Shaping a nanobody against a Leptospira LysM protein

How can a binder cover a patch of methionine, valine and tyrosine side chains while also satisfying the charged and polar groups around it? That was the problem posed by a site formed from strands and loops on a LysM peptidoglycan-binding domain-containing protein from Leptospira. All structures and binding changes described here were computed, not measured.

Target sequence: MRIRFRLGSILLFCIWAFTSDARTSRAGTVPSRTHKVQNKETAFSIAKKHGLDWRLLLEWNGKKESDGLRTGEVLRLPPDPSKGSGRSSAGTEFAVKQSQPRFGKPLGKLPPIALPFSTTSHYPNKGVLFKVGRHKEVRPVTEGKVVMVDRMEGYRKYIILEHKGGFSSVYANLRAVSVKEGEIVGRNSSMGELESGRGLYLQINQGNKALDPMSVIVR

Starting nanobody sequence: DVQLVESGGGLVQPGGSLRLSCAASGFISRIKAMSWFRQAPGKEREFIGAIDWGGGSTYYADSEKGRFTISRDNSKNTLYLQMNSLRPEDTAVYYCAASLFLGNTDQEFVKYWGQGTLVTVSS

Structure prediction before any mutation:
């Protein structure tokens, strides 16, 4: 009996309005989290149930807002940004820690910080700006997919990557960009070079939460 | 692409209230933040406030005086600006904006702009 505590008492609570199917979802492996669409569920209600942004849920599953959900369809759930990627028991928690990307330096040597990450104001700075340094070649903090290559007046050319575990990263103040949208990059890939006289702007996010890059980049 | 359409502007007397709306459409799943800016005649465009799209946390410019409230309706992909106790100096074109990354309130981080809606506060 894998589920040794067939707790029928749990069935006595508020199960009349809601049917639950088999409880064998907790097999020996812990794959990516999923949700099977039930009758009358929406992306909004499913995302709310899992503490997720419903638009992120749709994007994670390759769906547009106009796409409908069908009863019985299985959605993959993005990692919960408040809890990190995956988790369960203590032993599984050790394995899940290894699934979090290891963030490396985006430059050969990090210059001093010109503008630090902030959590404390009505409009906090959610990235870091490095001072101008010797190293101009920009590399990803970890492997990922290029999801945006574009230009803005204030940050010149910039790149956005998506990473495993619901992470993303932003690299701005680039003069040259050597990657294209849709490209998969590894940690040793050159993505471009900083503009002369500008330091790197770097932002690292987990879902909708910005992280201090200096707290997550390892030496 | 993302399209942003503002509505709700118009003529209002001093002390009055208006609620602006900004409907977002198109490929909106990558929007990380939405914001309001305004530009009075002969002035630079100024930041009013922003909302982080996923978490719903709001940010306001330090010059904001507690008369304006930003909110959203995710089911309609709509951003709101509630403006109370309006004054003639609030006369401006009000712009909705969207960003693909979090933080920094400078207009230079804005990826998408609406066309703007005119608010005139006049006796």
């Amino acid at each position: 009996m894998r589920i040794r505590f067939r707790l029928g008492s749990i069935l006595l609570f508020c199960i009349w309005a809601f049917t639950s199917d088999a409880r064998t979802s907790r097999a020996g492996t812990v794959p990516s989290r999923t949700h099977k669409v039930q009758n009358k569920e929406t992306a909004f209600s499913i995302a709310k149930k899992h503490g997720l942004d419903w638009r992120l849920l749709l994007e994670w599953n390759g769906k547009k807002e106009s796409d409908g959900l069908r009863t019985g369809e299985v959605l993959r759930l993005p990692p919960d940004p408040s809890k990190g990627s995956g988790r369960s028991s203590a032993g599984t928690e050790f394995a899940v820690k290894q699934s979090q990307p290891r963030f490396g330096k985006p430059l050969g040597k990090l210059p001093p910080i010109a503008l630090p990450f902030s959590t404390t104001s009505h409009y906090p700075n959610k990235g870091v700006l490095f001072k101008v340094g010797r190293h101009k070649e920009v590399r990803p903090v970890t492997e990922g997919k290029v999801v945006m290559v574009d230009r803005m007046e204030g940050y010149r050319k910039y790149i956005i990557l998506e990473h495993k575990g619901g992470f993303s990263s932003v690299y701005a103040n680039l003069r040259a960009v050597s990657v294209k949208e849709g490209e998969i990059v590894g940690r040793n890939s050159s993505m471009g070079e900083l503009e002369s006289g500008r330091g790197l702007y770097l932002q690292i996010n987990q879902g909708n939460k910005a992280l201090d890059p200096m707290s997550v980049i390892v030496r | 692409d993302v399209q942003l359409v503002e509505s709700g502007g118009g003529l209002v007397q001093p002390g009055g209230s208006l609620r602006l709306s900004c409907a977002a459409s198109g490929f909106i799943s990558r929007i990380k933040a939405m914001s309001w800016f305004r530009q009075a005649p002969g002035k630079e465009r100024e930041f009013i406030g922003a909302i982080d799209w996923g978490g719903g946390s709001t940010y306001y410019a330090d010059s904001e005086k507690g008369r304006f409230t930003i909110s959203r309706d995710n089911s309609k992909n709509t951003l709101y600006l509630q403006m109370n106790s309006l004054r003639p100096e609030d006369t401006a074109v009000y712009y909705c904006a969207a960003s693909l990354f979090l933080g920094n309130t400078d207009q230079e981080f804005v990826k998408y702009w609406g066309q703007g809606t005119l608010v005139t506060v006049s006796s």

Numbering runs sequentially along each chain, with no antibody scheme. In the starting model, the binder's CDR3 laid Phe101 against target Met152, Tyr158, Ile160 and Val170. Salt bridges joined binder Asp52 to target Lys126, and binder Lys111 to target Asp150. Each variant was made from the best design so far and compared with it.

The Tyr59Phe/Glu108Trp variant was predicted to be an impaired binder. In CDR2, Tyr59 had rested on target Pro124 and Lys126 and hydrogen-bonded to the lysine, while Glu108 in CDR3 had lain against target Gly154. Losing the hydroxyl or adding a bulky indole could have hurt, but the variant could not be placed reliably on the target.

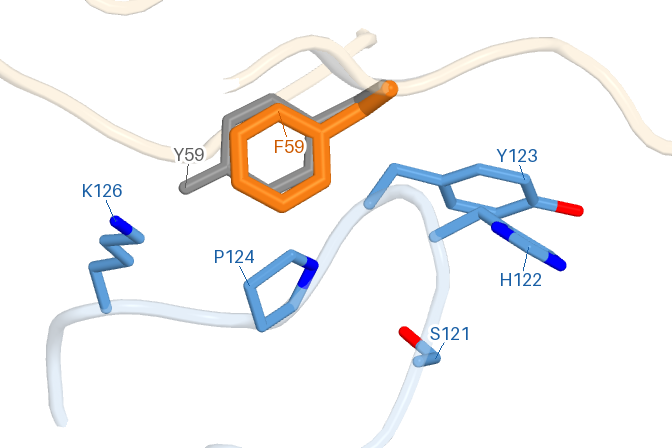
Tyr59Phe laid onto the earlier pose near target Tyr123, Pro124 and Lys126, with the old side chain gray, the new one orange and target residues blue. These views use one predicted model apiece and draw its polar contacts as dashes; some don't hold up in repeat predictions, and the text doesn't count them.

Modeling suggested that, upon Arg30Pro/Gly55Ala, the binder lost affinity. Arg30 in CDR1 had only grazed target Val147, as Gly55 in CDR2 had grazed target Asn208. No dependable pose emerged, although both replacements restrict the backbone and may have strained their loops.

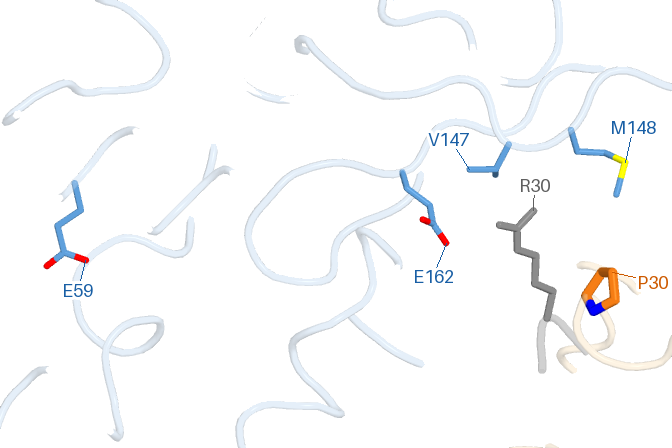
Arg30Pro, shown with target Val147, Met148 and Glu162.

With Leu100Val/Leu102Gly in CDR3, predicted affinity roughly matched that of the best design so far. Leu100 had brushed target Met148 and Ile160, whereas valine settled against Met148 and Tyr158. Gly102 gave up leucine's packing, including that on target Lys126 and Asn208, but kept the backbone hydrogen bond to target Gln203. In the shifted pose, binder Asn104 also bonded to target Tyr201, so gains may have offset losses. Like every tie, this variant was set aside.

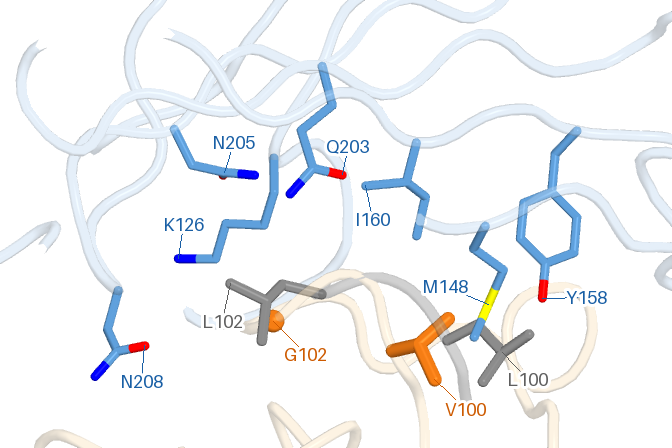
Leu100Val/Leu102Gly, shown with target Lys126, Met148, Tyr158 and Gln203.

In terms of computed binding, Gly54Ile/Val110Asp was impaired. Gly54 in CDR2 had made glancing contact with target Asn208, and Val110 in CDR3 with target Met152. Bulk in a turn or charge beside a methionine might be unwelcome, but there was no trustworthy pose to confirm either idea.

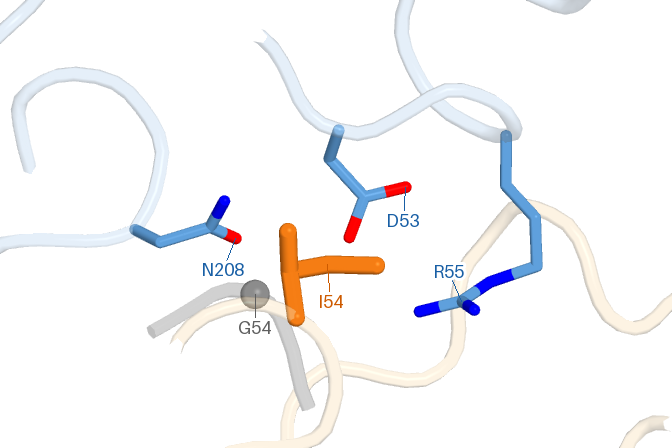
Gly54Ile laid onto the earlier pose, with target Asp53, Arg55 and Asn208.

Following Ile28Lys/Phe101Met, predicted binding was essentially unaltered. Position 28 in CDR1 made no lasting contact before or after. As the pose shifted, Met101 kept target Tyr158 and Val170 as neighbors and exchanged Met152 and Ile160 for Tyr155. A flexible, nonpolar side chain could apparently stand in for the ring.

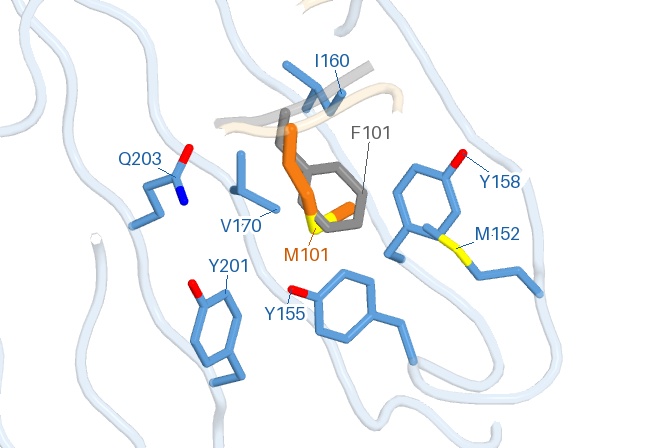
Phe101Met, shown with target Met152, Tyr155, Tyr158 and Val170.

The Lys32Val/Gly54Ala variant was modeled to bind less tightly than the best design so far. Lys32 in CDR1 had skimmed target Gly207 and Asn208, and binder Gly54 had skimmed the same asparagine. With no credible new pose, these faint contacts left the loss unexplained.

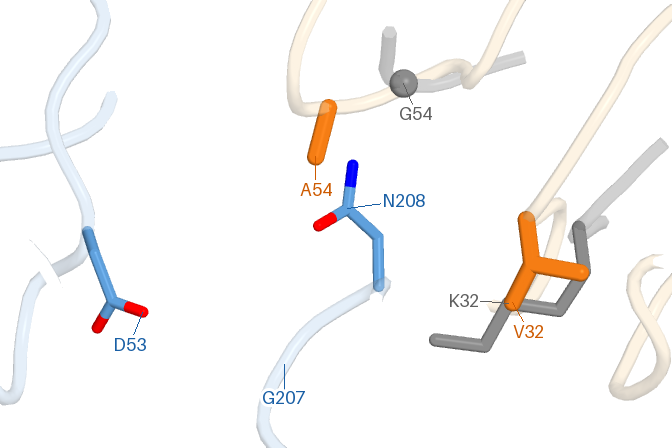
Lys32Val/Gly54Ala, shown with target Asp53, Gly207 and Asn208.

For Phe109Leu, the prediction was an equivalent binder. This CDR3 residue moved from target Tyr155 to Met152 as the pose adjusted. Binder Leu100 and Phe101 picked up packing on target Tyr158 and Tyr201, respectively, and binder Glu108 formed a salt bridge with target Arg156, perhaps compensating for the missing ring.

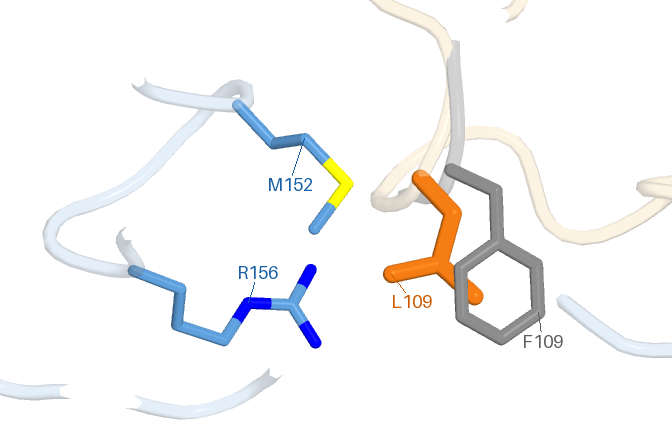
Phe109Leu with target Met152 and Arg156, the old binder laid onto the new pose.

Modeling suggested that, upon Leu100His, the binder gained a great deal of affinity. Where leucine had scarcely reached target Met148 and Ile160, histidine packed against Met148 and hydrogen-bonded to target Tyr158. An imidazole offers both a flat face and polar nitrogens, which plausibly suited strands presenting a methionine beside a tyrosine. The pose shifted, and binder Leu102 lost its packing on target Asn208. This became the best design so far, and His100 was carried forward.

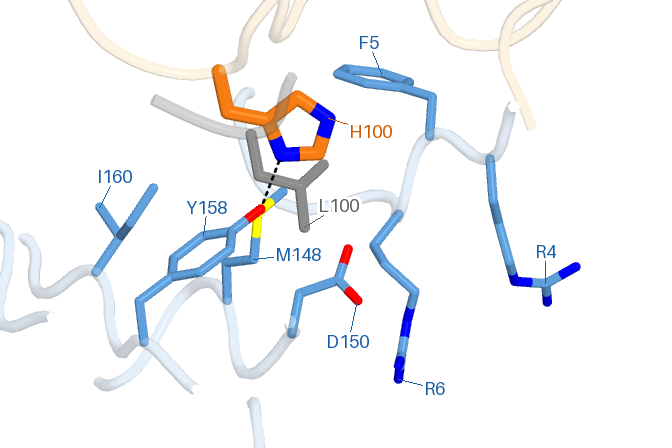
Leu100His, shown with target Met148, Asp150, Tyr158 and Ile160.

With Ile28Val/Phe101Tyr, computed affinity fell far below that of the best design so far. Binder Ile28 had no stable contact, whereas Phe101 had been nestled among target Met152, Tyr155, Tyr158, Val170 and Tyr201. An added hydroxyl may have been hard to accommodate there, though no reliable pose was found and the two replacements were not separated.

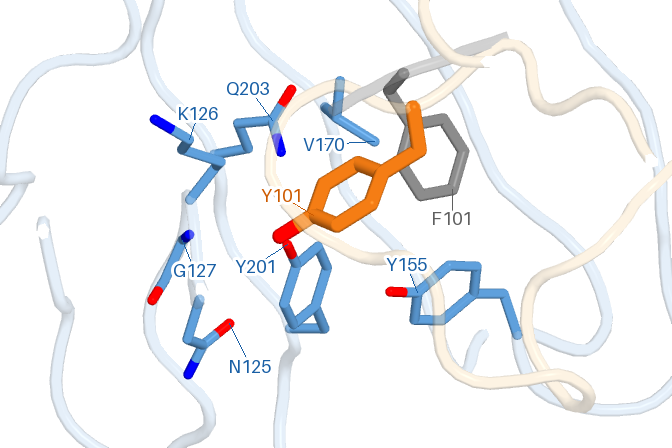
Phe101Tyr laid onto the earlier pose, with target Tyr155, Val170, Tyr201 and Gln203.

As for predicted binding, Ser29Gly left it about unchanged. This CDR1 position had no persistent partner in either form. Elsewhere, binder Glu108 traded target Gly154 for salt bridges with Arg156 and Arg198, binder Phe109 gained target Met152, and binder Phe101 lost target Tyr155. The exchanges seemed to cancel.

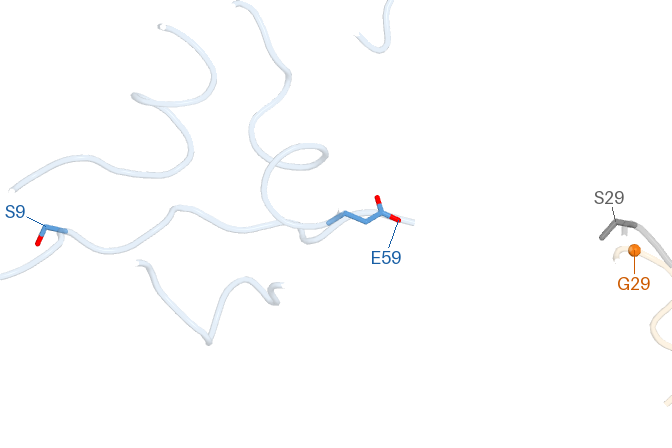
Ser29Gly, shown with target Ser9 and Glu59.

Following Ile31Gln/Phe101Thr, modeled binding was greatly reduced, and no convincing pose remained. Ile31 in CDR1 had not steadily engaged the target. Small, polar threonine was probably a poor substitute for Phe101 among the target's tyrosines, although Gln31 could also have disturbed its own loop.

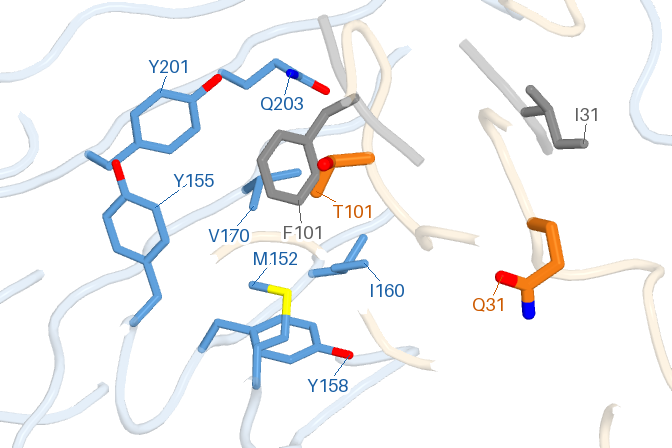
Ile31Gln/Phe101Thr, shown with target Met152, Tyr155, Tyr158 and Tyr201.

The Glu108Thr variant was expected to bind about as tightly as the best design so far. The residue's packing and backbone hydrogen bond moved from target Gly154 to Glu153, and it also bonded to target Arg156. Binder Thr105 and Phe109 found new packing, but Phe101 and Phe109 left target Tyr155, and binder Lys111 lost its bond to the backbone of target Arg151. This target loop appeared to accept more than one arrangement.

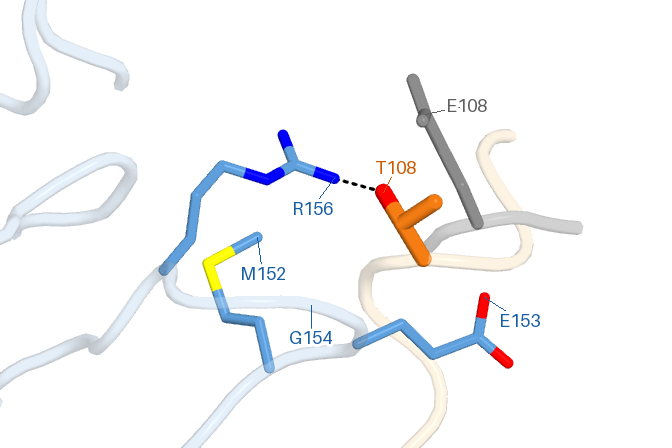
Glu108Thr, shown with target Glu153, Gly154 and Arg156.

Gly26Lys/Phe109His was computed to be an equivalent binder. Position 26 in CDR1 formed no lasting contact. His109 lost phenylalanine's contact with target Gly154 but stayed against Tyr155, suggesting that a smaller, more polar ring sufficed. The shifted pose also brought binder Leu102 onto target Lys209, and binder Lys32 near the like charge of target Arg55.

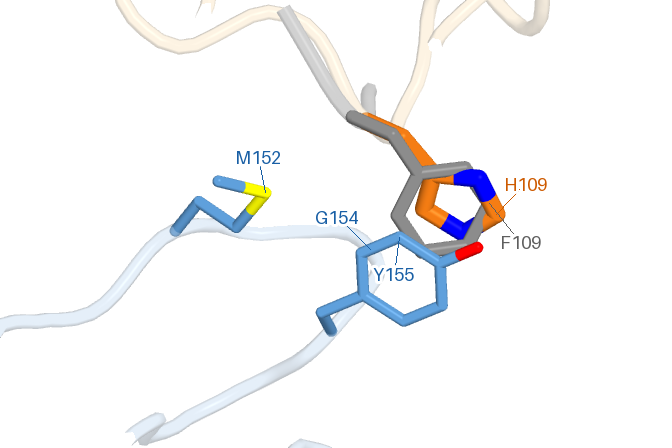
Phe109His, shown with target Met152, Gly154 and Tyr155.

Upon Arg30Tyr/Tyr112Leu, the binder was predicted to lose affinity. Arg30 had leaned on target Met148 and hydrogen-bonded to the backbone of Val147. Tyr30 instead packed against target Trp54, Arg55 and Met148 and bonded to Glu65, while position 112 in CDR3 remained without a steady partner. The new contacts may not have repaid the accompanying shift, which cost binder Phe101 its contact with target Tyr155 and binder Glu108 its backbone bond to target Gly154, although similar losses had been tolerated before.

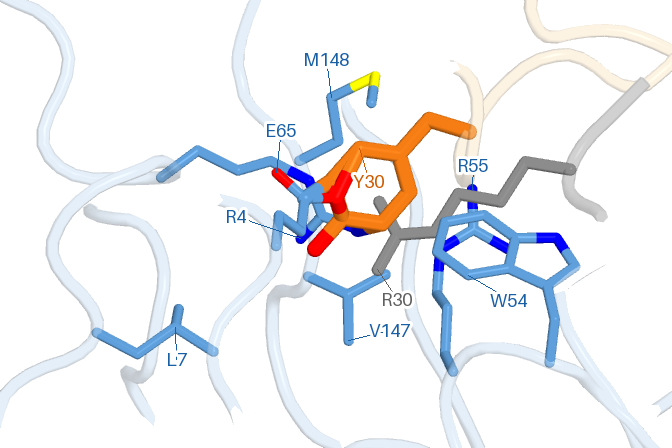
Arg30Tyr, shown with target Trp54, Arg55, Glu65 and Met148.

With Gly103Pro/Lys111Val in CDR3, predicted affinity decreased sharply. Pro103, like glycine, made only light contact around target Pro124 and Lys126. Lys111 had formed a salt bridge with target Asp150, bonded to the backbone of Arg151 and lain against Met152, whereas valine merely packed on target Tyr158. Losing the charge pair was a likely cause, though proline may also have constrained the loop.

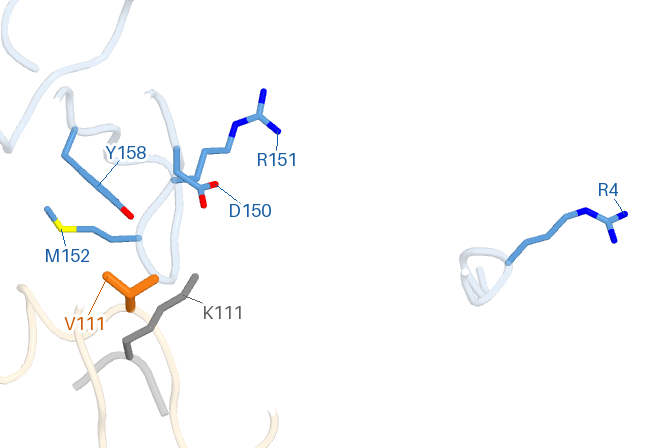
Lys111Val, shown with target Asp150, Arg151, Met152 and Tyr158.

The Leu102Tyr/Lys111Arg variant was modeled to bind more tightly than the best design so far, and both replacements were kept. Tyr102 preserved the packing on target Lys126 and the backbone bond to Gln203. Arg111 lost the bond to target Arg151 but retained the Met152 contact and the Asp150 salt bridge, and it now packed against that aspartate too. In the shifted pose, binder Arg30 exchanged its bond to target Val147 for a salt bridge with Glu162. Better charge pairing may have helped, but neither replacement could be credited alone.

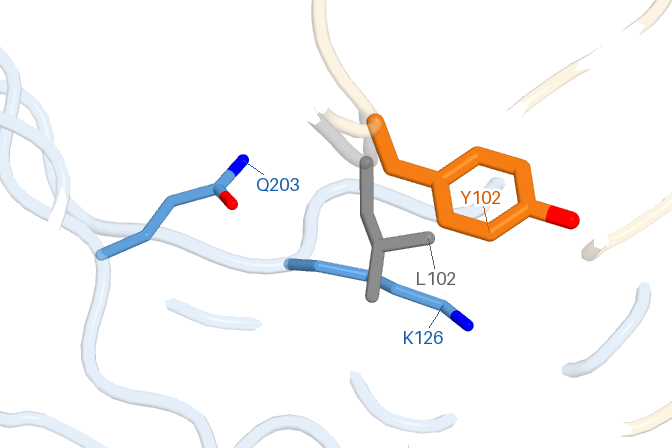
Leu102Tyr with target Lys126 and Gln203, the old binder laid onto the new pose.

The best design overall carried Leu100His/Leu102Tyr/Lys111Arg and was predicted to bind far better than the starting nanobody, with moderate confidence in its modeled interface.

Final sequence: DVQLVESGGGLVQPGGSLRLSCAASGFISRIKAMSWFRQAPGKEREFIGAIDWGGGSTYYADSEKGRFTISRDNSKNTLYLQMNSLRPEDTAVYYCAASHFYGNTDQEFVRYWGQGTLVTVSS

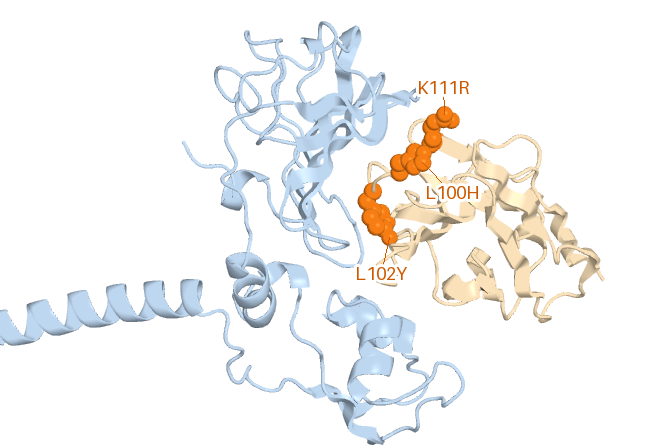
The whole final complex, with the target pale blue, the binder pale orange and the side chains that differ from the start as orange spheres.

The predictions favored an interface carried by CDR3. Histidine at binder position 100, against target Met148, gave the only gain traceable to a single replacement, although its hydrogen bond to target Tyr158 was absent from the final model. Binder position 101 suited a sizable nonpolar side chain, phenylalanine or methionine, and position 111 a positive charge facing target Asp150. Position 102 bonded to target Gln203 through its backbone and accepted very different side chains, while 108 tolerated threonine and 109 leucine or histidine. Around this core, binder Arg30 and Asp52 paired with target Glu162 and Lys126, respectively.

The predictions disfavored variants that put a hydroxyl-bearing residue at binder position 101, removed the charge at 30 or 111, enlarged the CDR2 glycines at 54 and 55, or combined Phe59 with Trp108. Each of these warnings came from paired replacements, so the blame on any one position remained an inference.